The target is a DNA-binding protein from Planococcaceae.

Target sequence: MKDNHTSTPLPPGVSKPAVRALHHHGIFTLEELATKSFKEVQAYHGIGPKVLRILEEALKVNGLSFLTD

Starting antibody Fv, numbered sequentially along each chain: VH: EVQLVESGGALVQPGRSLRLSCAASGFTFSRIYMHWVRQAPGKGLEWVSGIDGGGDIKGYADSVKGRFTISRDNAKNSLYLQVNSLRAEDTALYYCVKEPSDSDDSDNPDADLEYWGQGTLVTVSS VL: DIVMTQFPLSLPVTPGEPASISCRSSQSLLQSDGLNLLDWYLQKPGQSPQLLIYLVSNRASGVPDRFSGSGSGTDFTLKISRVEAEDVGVYYCMQWSNLETFGQGTRLEIK

The two are predicted to dock like this:
């Protein structure tokens, strides 16, 4: 059985502390990121305003968005 | 403008304890992952311990686990390393290290860079 | 846990010549997001270490483009296309996939 799962890597430009924060919360793909709300991710230690813009744009370009509350 | 100033290093006998401190300024300390890295005289770098911005996630190298305790006081912008049961192999210059940050702060763009302090020397000798 | 092994440990070079430093990890540093959690540091004589390359191939601010990094999984390489006198020092690779671990260092010297 081959795994036919579509997953989109995190975009370039994600900083070291942001990678550490996302991995701590089990986030390795844009699809996994999209299971979280903007406010939730904003609260992670290591996630600042610059990387949030990068992540939000990457989601948008791939037809995804943060989970709406 | 970022400053990391280590203190508390001393010459001590084996089995004693010290508390190392790092006073931080020039960035938002409470959101930054911090580390202690040591370097024995004439030797390479050894990561010792790390702590996240909230103080919830801590890590230790096997060589110090159970003897060293990392902590932080975000109200005082200070990082600490309690070093207990000191051994000769703990002799080293102990650096305080700030990870890069993502502040988007145009007033101090250097605040987003990785910084190393000058270190505080611990010498363990009988 | 993860052991980082550098080769060579001593690297005498003639100014203007290329240099290459290898780093091997005991476990893959490749994450499921496609990133390899591997950085390079330079410690010049009498100075604190400074970040040189992060995430395999990204030069830190102010690092000249004669420095480049490559590799994936367990094998990584730092290259200097043309060594200059100010490049003297000890180069460390560092993994941060599980805790953090430095390699033993490679001392680059002008011969």
């Amino acid at each position: 059985m081959k795994d036919n799962h579509t997953s989109t890597p995190l975009p370039p430009g994600v900083s070291k502390p942001a990678v550490r924060a996302l991995h701590h919360h089990g986030i390795f793909t844009l699809e996994e990121l999209a299971t979280k709300s903007f406010k939730e991710v904003q609260a992670y230690h290591g996630i600042g305003p610059k990387v949030l813009r990068i992540l939000e744009e990457a989601l948008k370009v791939n037809g995804l968005s943060f989970l709406t509350d | 403008e970022v400053q990391l100033v280590e203190s508390g290093g001393a010459l001590v006998q084996p089995g004693r304890s010290l508390r190392l401190s790092c006073a931080a300024s020039g960035f938002t300390f409470s959101r930054i992952y911090m580390h202690w890295v040591r370097q024995a005289p004439g030797k390479g770098l050894e990561w010792v311990s790390g702590i996240d911005g909230g103080g919830d996630i801590k890590g230790y190298a096997d060589s110090v686990k159970g003897r060293f305790t990392i902590s932080r006081d975000n109200a005082k912008n200070s990082l600490y390393l309690q070093v207990n049961s000191l051994r000769a192999e703990d002799t080293a210059l102990y650096y305080c290290v700030k990870e890069p940050s993502d502040s988007d702060d145009s007033d101090n763009p250097d605040a987003d860079l990785e910084y190393w302090g000058q270190g505080t020397l611990v010498t363990v000798s009988s | 846990d993860i052991v980082m092994t550098q080769f060579p440990l001593s690297l005498p070079v003639t100014p203007g010549e290329p240099a290459s430093i290898s780093c091997r990890s005991s476990q893959s540093l490749l994450q499921s997001d496609g990133l390899n959690l591997l950085d390079w540091y330079l410690q010049k004589p009498g100075q604190s270490p400074q970040l040189l390359i992060y995430l395999v191939s990204n030069r830190a601010s102010g690092v000249p483009d004669r420095f480049s990094g490559s590799g994936s999984g367990t094998d990584f390489t730092l290259k200097i296309s043309r060594v200059e006198a100010e490049d003297v020092g000890v180069y460390y690779c560092m993994q941060w996939s599980n805790l953090e671990t430095f390699g033993q260092g490679t001392r680059l010297e002008i011969k």

None of these binders has been made or assayed, and every structure and binding effect described is a computed prediction.

## Candidate 1: heavy 106 and light 33

With aspartate in place of heavy Ser106 and asparagine in place of light Asp33, predicted affinity is about the same. Position 106, in CDR-H3, has no lasting contact with the target as either residue. In CDR-L1, Asp33 hydrogen-bonds to target His23 and rests against target Phe28. Asparagine, its uncharged counterpart, keeps both contacts and adds a hydrogen bond to the Phe28 backbone. The pair brings no net benefit, so the starting sequence remains the working design.

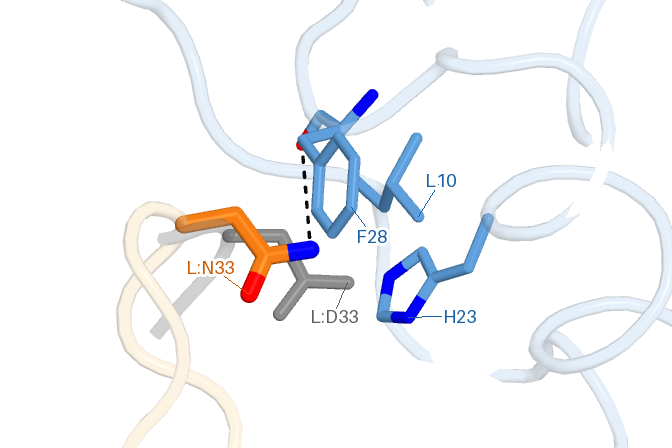
Asparagine in place of light Asp33 near target Leu10, His23 and Phe28, with the old side chain gray, the new one orange and target residues blue. These views use one predicted model apiece and draw its polar contacts as dashes; the discussion ignores those that don't recur across predictions.

## Candidate 2: heavy 57 and 102

Proline in place of heavy Ile57, together with asparagine in place of heavy Asp102, leaves computed binding essentially level. In CDR-H2, proline gives up the isoleucine's packing against target His24. In CDR-H3, Asp102 lies against target Gly48, Lys50 and Val51 and hydrogen-bonds to the backbone of the last two. Asn102 stays against Val51 but bonds instead to target Ser15 and the Gly46 backbone, and its own backbone bonds to that of Lys50. Light Leu37 also loses touch with target His23. Gains and losses may cancel, and neither mutation is kept.

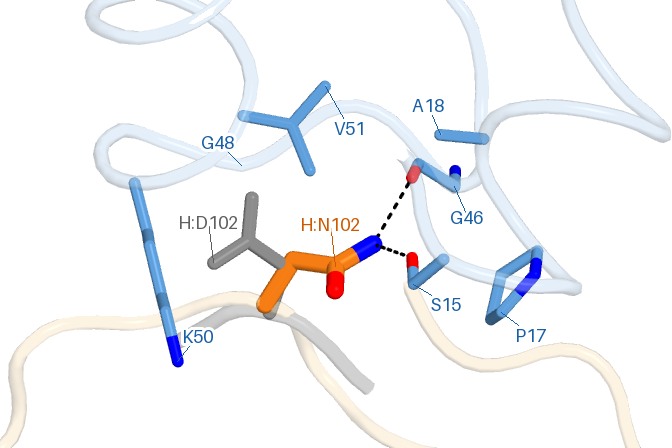
Asparagine in place of heavy Asp102, with target Ser15, Gly46, Gly48, Lys50 and Val51.

## Candidate 3: heavy 54 and light 96

This candidate has leucine in place of heavy Gly54 and phenylalanine in place of light Trp96. Predicted affinity falls sharply. In the working design, Gly54 of CDR-H2 only grazes target His45, while Trp96 of CDR-L3 spreads across Lys16, Val19 and Arg20 on a target helix. The variant yields no reliable model of the complex. A smaller ring could cover that helix less well, and leucine could crowd its surroundings, but the two effects cannot be separated here. Both mutations are dropped.

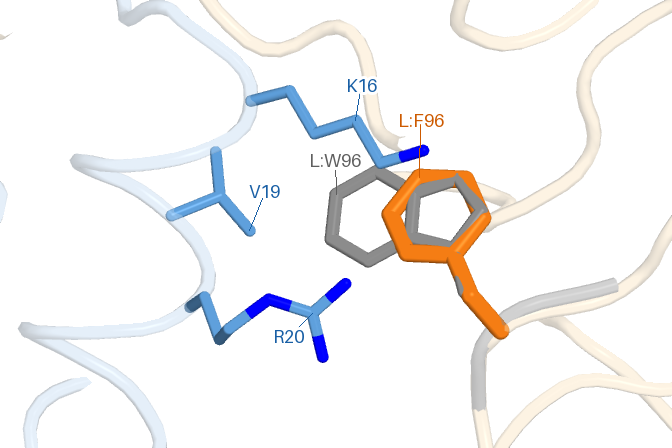
Phenylalanine in place of light Trp96, laid onto the earlier pose beside target Lys16, Val19 and Arg20.

## Candidate 4: light 32

Asparagine in place of light Ser32 has a neutral predicted effect. The serine, in CDR-L1, just brushes target Phe28, and the longer asparagine packs against it. A little more contact with this ring is apparently not enough to matter, and serine stays.

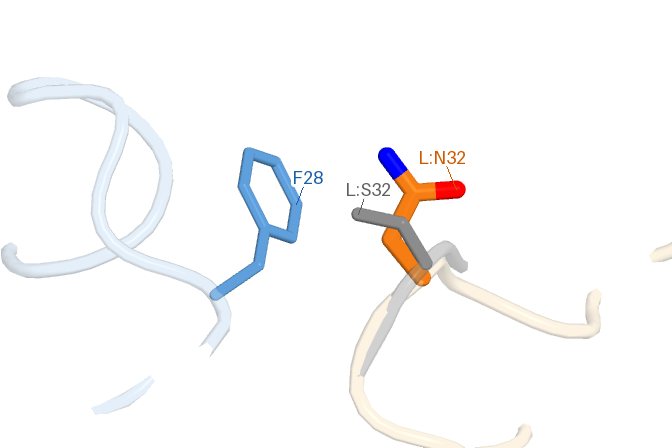
Asparagine in place of light Ser32, next to target Phe28.

## Candidate 5: heavy 100

With aspartate in place of heavy Pro100, computed binding goes down steeply. The proline makes only glancing contact with target Pro17, and the variant cannot be placed on the target with confidence. So little contact does not explain the loss. Proline restricts the backbone, so it may hold CDR-H3 in a shape that lets its neighbors reach the target. The working design keeps it.

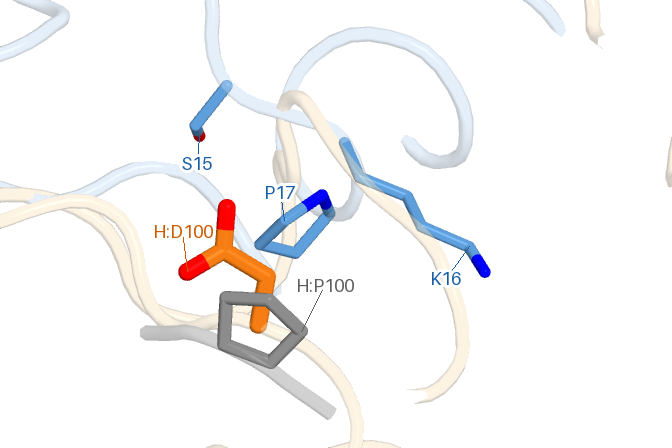
Aspartate in place of heavy Pro100, overlaid on the earlier pose with target Ser15, Lys16 and Pro17.

## Candidate 6: heavy 101

Predicted affinity hardly moves with methionine in place of heavy Ser101. Both residues only skim target Pro17, so the longer, hydrophobic side chain finds no new surface to cover. Nearby, heavy Glu99 gains packing and a salt bridge with target Lys16, without an overall advantage. Methionine is not adopted.

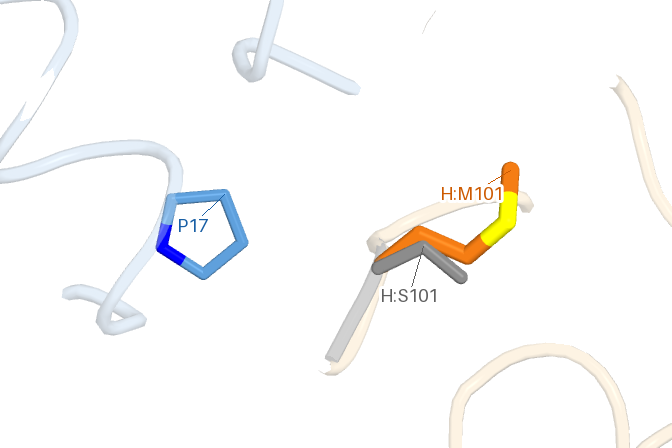
Methionine in place of heavy Ser101, near target Pro17.

## Candidate 7: light 35

Tyrosine in place of light Leu35 makes computed binding go up. In this CDR-L1 position, leucine packs only against target Val19. Tyrosine keeps that contact, extends to Leu10 and Val14 in the adjoining target loop, and hydrogen-bonds to the backbone of Pro11 and Val14. An aromatic ring tipped with a hydroxyl seems well suited to a patch where hydrophobic side chains lie beside available backbone groups.

Light Asp33 also gains a backbone-to-backbone hydrogen bond with target Leu10, and light Asp39 now packs against target Lys16. Tyr35 enters the working design.

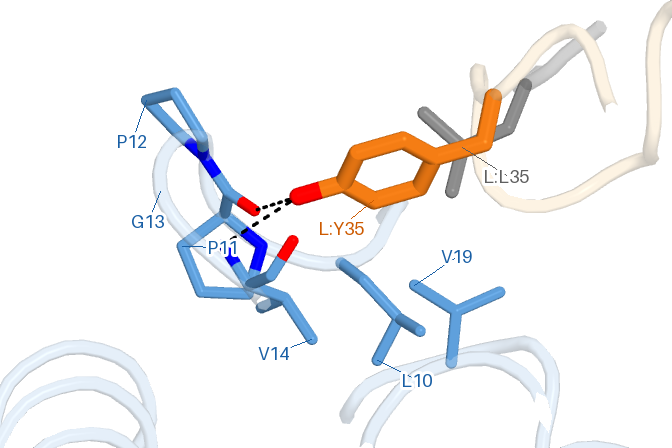
Tyrosine in place of light Leu35, with target Leu10, Pro11, Val14 and Val19.

## Candidate 8: light 32 and 100

For leucine in place of light Ser32 combined with aspartate in place of light Glu100, the predicted effect is negative. Leucine packs against target Phe28, which serine only brushes, and the shorter Asp100 in CDR-L3 retains the salt bridge to target Arg20. The visible losses lie elsewhere: light Tyr35 no longer bonds to the target Val14 backbone, and light Asp39 stops packing against target Lys16. The light chain may sit a little differently, though either mutation could be responsible. Neither is carried forward.

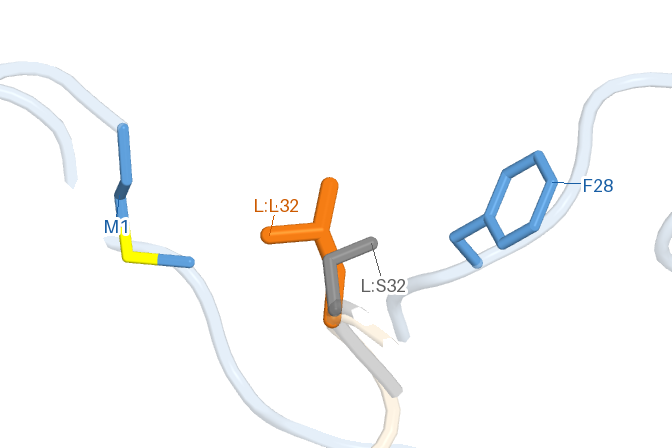
Leucine in place of light Ser32, with target Met1 and Phe28.

## Candidate 9: heavy 99

Aspartate in place of heavy Glu99 gives a much lower predicted affinity. In the working design, this CDR-H3 glutamate lies against target Lys16, Pro17 and Arg20 and forms a salt bridge with Arg20. The variant has no dependable binding geometry. Aspartate keeps the charge but is shorter by a methylene, which suggests that reach matters here as well as charge. Glutamate stays.

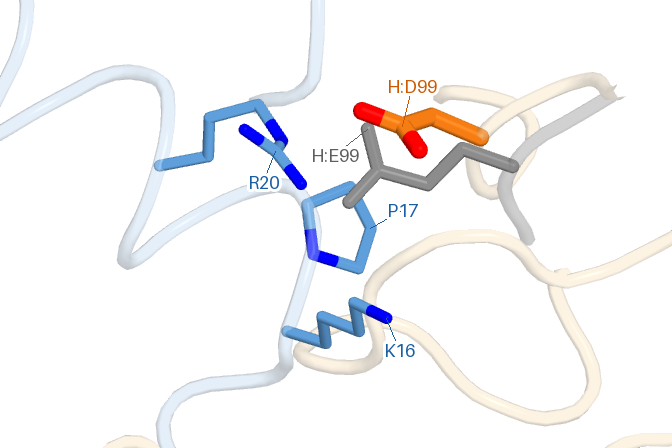
Aspartate in place of heavy Glu99, superimposed on the earlier pose with target Lys16, Pro17 and Arg20.

## Candidate 10: light 96

With aspartate in place of light Trp96, predicted affinity falls a long way, and no trustworthy complex emerges. An acid might seem a natural partner for target Lys16 and Arg20. However, those residues also have long hydrocarbon stems, which together with target Val19 offer a surface for a broad ring. A small carboxylate probably cannot replace that packing. Tryptophan is retained, and its importance could also account for part of the loss in candidate 3.

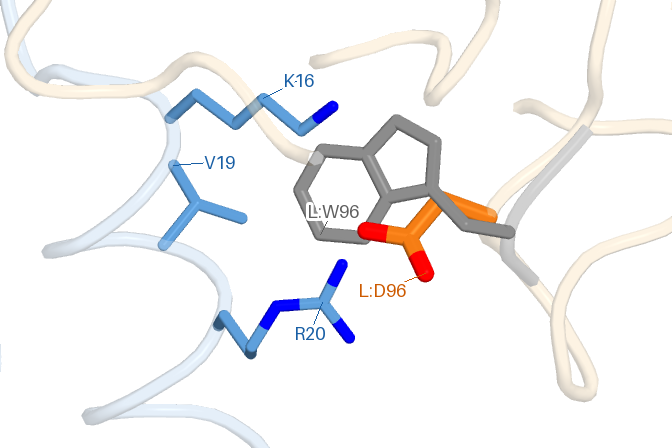
Aspartate in place of light Trp96, set onto the earlier pose beside target Lys16, Val19 and Arg20.

## Candidate 11: heavy 54

Computed binding goes down with tyrosine in place of heavy Gly54. The ring packs against target His45, which glycine scarcely reaches, but other contacts disappear. Heavy Glu99 stops packing against target Arg20, light Asp33 loses its backbone bond to target Leu10, and light Tyr35 loses its bond to the target Val14 backbone. Bulk here may shift the whole antibody on the target, a reading that also fits the leucine in candidate 3. Glycine remains.

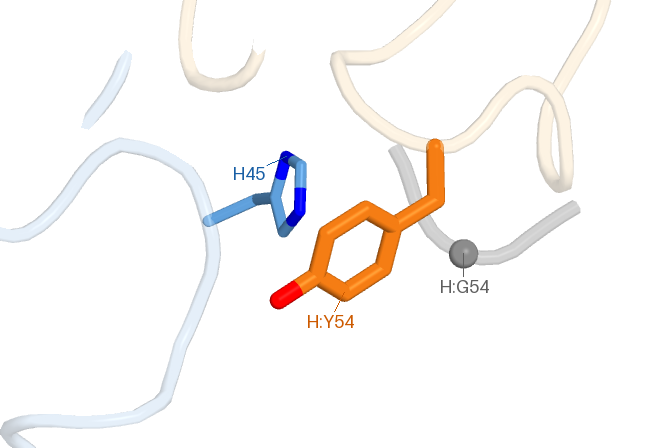
Tyrosine in place of heavy Gly54, next to target His45.

## Candidate 12: light 33

Asparagine in place of light Asp33, now alone and with Tyr35 present, lowers predicted affinity. In the working design, Asp33 packs against target Leu10 and Phe28, hydrogen-bonds to target His23, and bonds backbone to backbone with Leu10. The variant's placement is too uncertain to show what changes. The same mutation belonged to a neutral pair in candidate 1, so its effect may depend on the rest of the sequence. It is not kept.

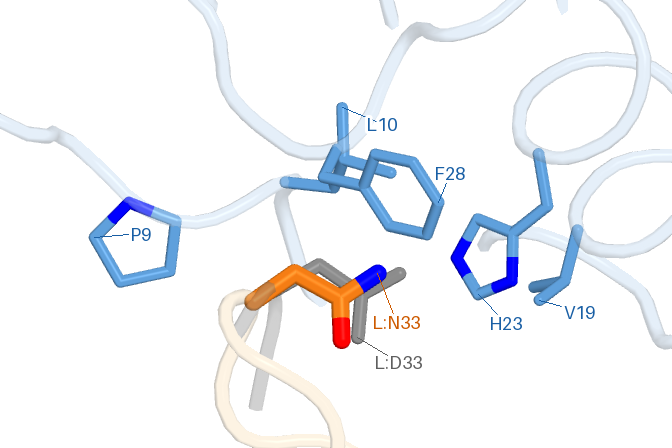
Asparagine in place of light Asp33, with target Pro9, Leu10, Val19, His23 and Phe28.

## Candidate 13: heavy 57 and light 32

Here arginine stands in place of both heavy Ile57 and light Ser32, and predicted affinity rises. Arg57 preserves the isoleucine's packing against target His24 and adds a hydrogen bond to it. Arg32 packs against target Phe28 and reaches target Glu32 to form a salt bridge, which neither asparagine nor leucine offered. At both sites, a long stem with a charged tip can combine packing with a polar contact. The share owed to each mutation is unknown, and both join the working design.

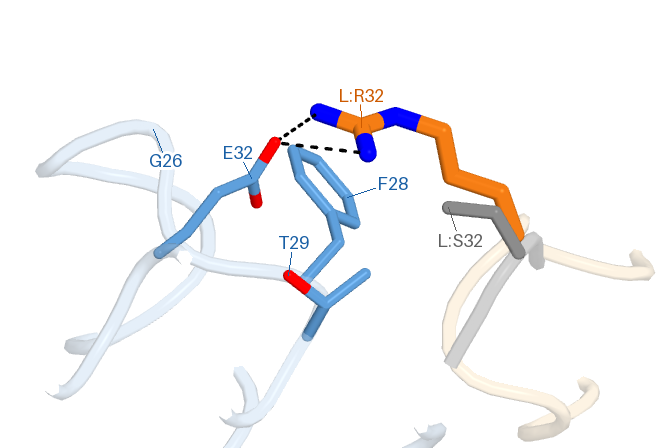
Arginine in place of light Ser32, with target Gly26, Phe28, Thr29 and Glu32.

## Candidate 14: heavy 103 and light 35

Aspartate in place of heavy Ser103, paired with leucine in place of light Tyr35, has a negative predicted effect. Position 103 in CDR-H3 stays at the fringe, with serine grazing target Pro49 and aspartate grazing Gly48 as well. Leucine retains only target Val19, giving up the tyrosine's packing and backbone bonds along the Leu10 to Val14 loop.

Heavy Arg31 also loses a hydrogen bond to the target Tyr44 backbone, while heavy Glu99 and Asp102 lose packing against target Pro17 and Lys50, respectively. Candidate 7 points to the missing tyrosine as a likely cause, though Asp103 may contribute. The working design is unchanged.

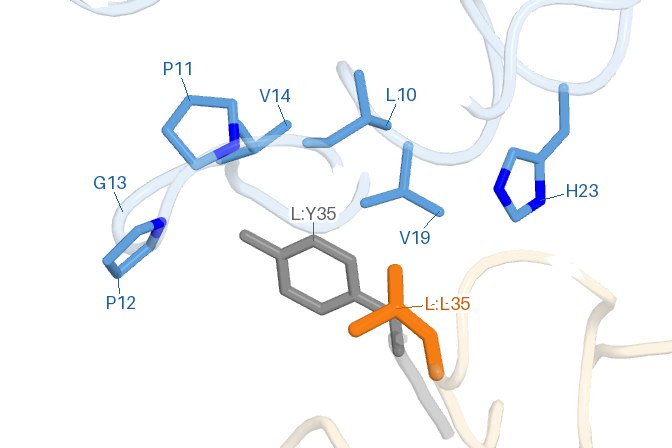
Leucine in place of light Tyr35, with target Leu10, Pro11, Val14, Val19 and His23.

## Candidate 15: heavy 53 and 104

With arginine in place of heavy Gly53 and leucine in place of heavy Asp104, predicted affinity is far lower. Arginine in CDR-H2 packs against target His45, which the glycine hardly meets. In CDR-H3, leucine keeps neither the aspartate's packing against target Pro49 nor its salt bridge to target Arg53.

Light Tyr35 gains contact with target Pro11, but heavy Arg31 loses its bond to the target Tyr44 backbone and light Asp39 its packing against target Lys16. The missing acid, added bulk in CDR-H2, or both could explain the drop. Both mutations are set aside.

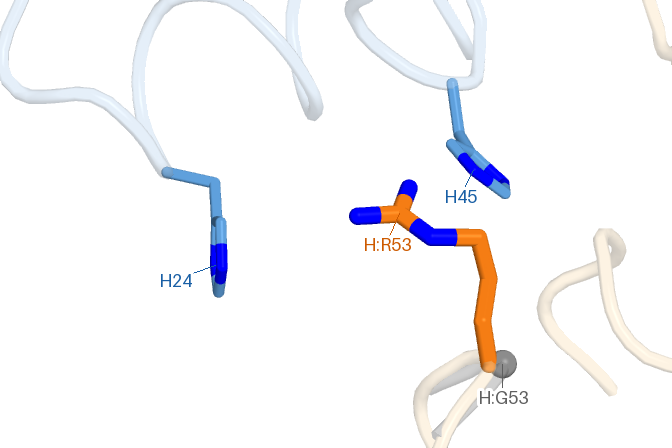
Arginine in place of heavy Gly53, with the old binder laid onto the new pose near target His24 and His45.

## Candidate 16: light 35

Predicted affinity falls with glutamine in place of light Tyr35. Glutamine can form hydrogen bonds, yet it makes none of the tyrosine's bonds to the target backbone and only brushes target Val19. Light Asp33 also loses its packing against target Leu10. Polarity without the ring's length and surface appears insufficient, so tyrosine stays.

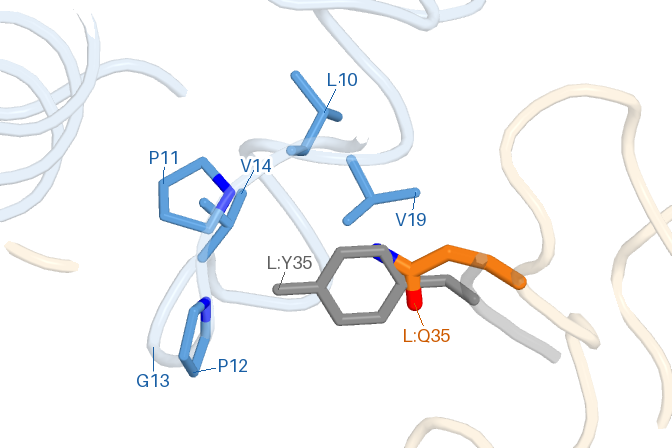
Glutamine in place of light Tyr35, with target Leu10, Pro11, Val14 and Val19.

## Candidate 17: light 35

Proline in place of light Tyr35 sends computed binding down. The tyrosine's packing and backbone bonds give way to faint contact with target Leu10, His23 and Phe28. Light Asp33 picks up target Ser7, but light Gln31 comes off target His23, heavy Glu99 comes off target Pro17, and heavy Arg31 loses its bond to the target Tyr44 backbone. Proline is probably too short for this patch and may also reshape CDR-L1. It is not adopted.

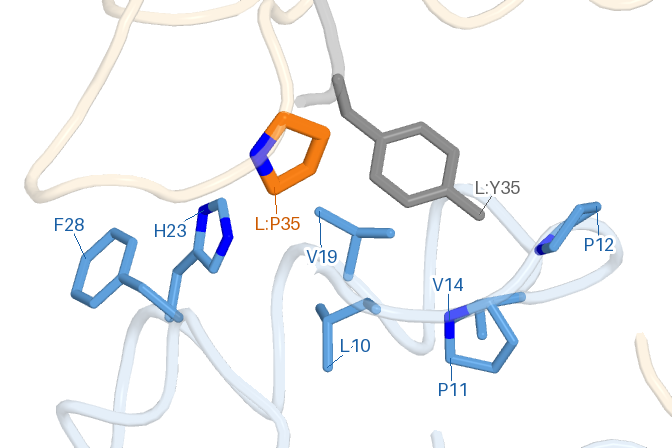
Proline in place of light Tyr35, with target Leu10, Val14, Val19, His23 and Phe28.

## Candidate 18: light 33

With serine in place of light Asp33, predicted affinity rises markedly. Serine keeps the hydrogen bond to target His23, the backbone bond to target Leu10, and the packing against Leu10 and target Phe28. It now packs against His23 too, and light Tyr35 gains packing against target Pro11.

Removing the charge is unlikely to be the whole reason, since asparagine is also neutral and did not help. The smaller hydroxyl side chain may let CDR-L1 settle closer, although these modest contact changes do not fully explain so large a gain. Ser33 is carried forward.

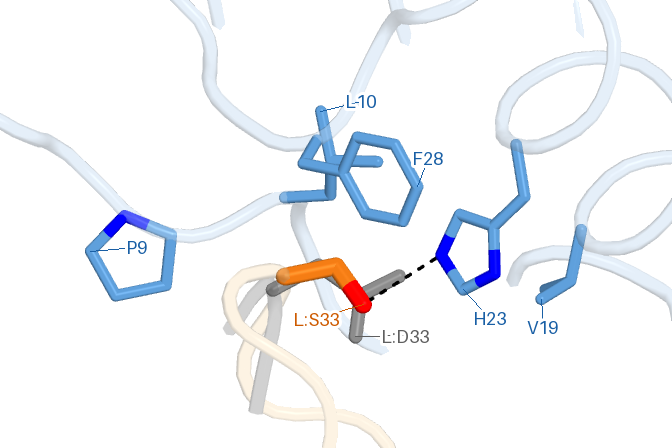
Serine in place of light Asp33, with target Pro9, Leu10, Val19, His23 and Phe28.

## The resulting design

The best design overall carries arginine in place of heavy Ile57, arginine in place of light Ser32, serine in place of light Asp33 and tyrosine in place of light Leu35. Its predicted affinity is much higher than that of the start, and its interface is modelled with confidence.

Final sequence: VH: EVQLVESGGALVQPGRSLRLSCAASGFTFSRIYMHWVRQAPGKGLEWVSGIDGGGDRKGYADSVKGRFTISRDNAKNSLYLQVNSLRAEDTALYYCVKEPSDSDDSDNPDADLEYWGQGTLVTVSS VL: DIVMTQFPLSLPVTPGEPASISCRSSQSLLQRSGYNLLDWYLQKPGQSPQLLIYLVSNRASGVPDRFSGSGSGTDFTLKISRVEAEDVGVYYCMQWSNLETFGQGTRLEIK

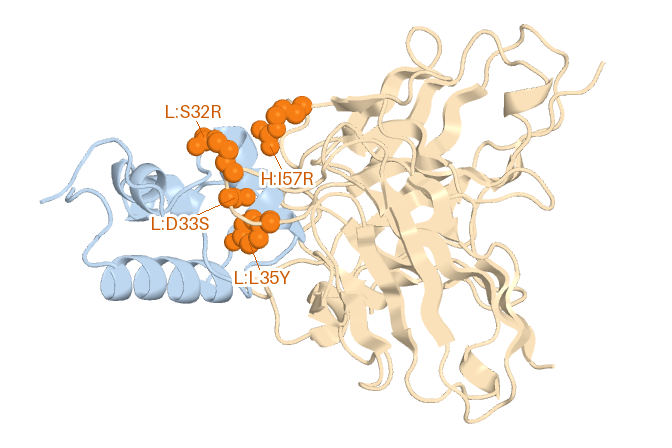
The whole final complex, with the target pale blue, the binder pale orange and the side chains that differ from the start shown as orange spheres.

## What the target wants from a binder

Around target Lys16, Val19 and Arg20, the predictions favor a broad aromatic ring accompanied by acids. Light Trp96 covers these residues, with heavy Tyr33 also against Arg20. Heavy Glu99 forms salt bridges with both Lys16 and Arg20, light Asp39 with Lys16, and light Glu100 with Arg20.

Along target Leu10, Pro11, Val19, His23 and Phe28, they favor a closely fitted CDR-L1. Light position 35 does best with tyrosine, which packs and bonds to the target backbone, and light position 33 with a small serine that bonds to His23. Arginines at light 32 and heavy 57, supported only as a pair, reach target Glu32 and His24. Heavy Asp102 and Asp104 hold the stretch from target Gly48 to Val51, although a variant carrying asparagine at 102 is tolerated.

The predictions argue against shortening heavy Glu99, putting aspartate at heavy 100 or light 96, and replacing light Tyr35 with leucine, glutamine or proline. They also disfavor bulk at heavy 54 and, with less certainty about which mutation is responsible, enlarging heavy Gly53 or removing the acid at heavy 104. Extra packing against target His45 or Phe28 is not enough by itself. The favored designs add polar contacts or closer packing while preserving the rest of the interface.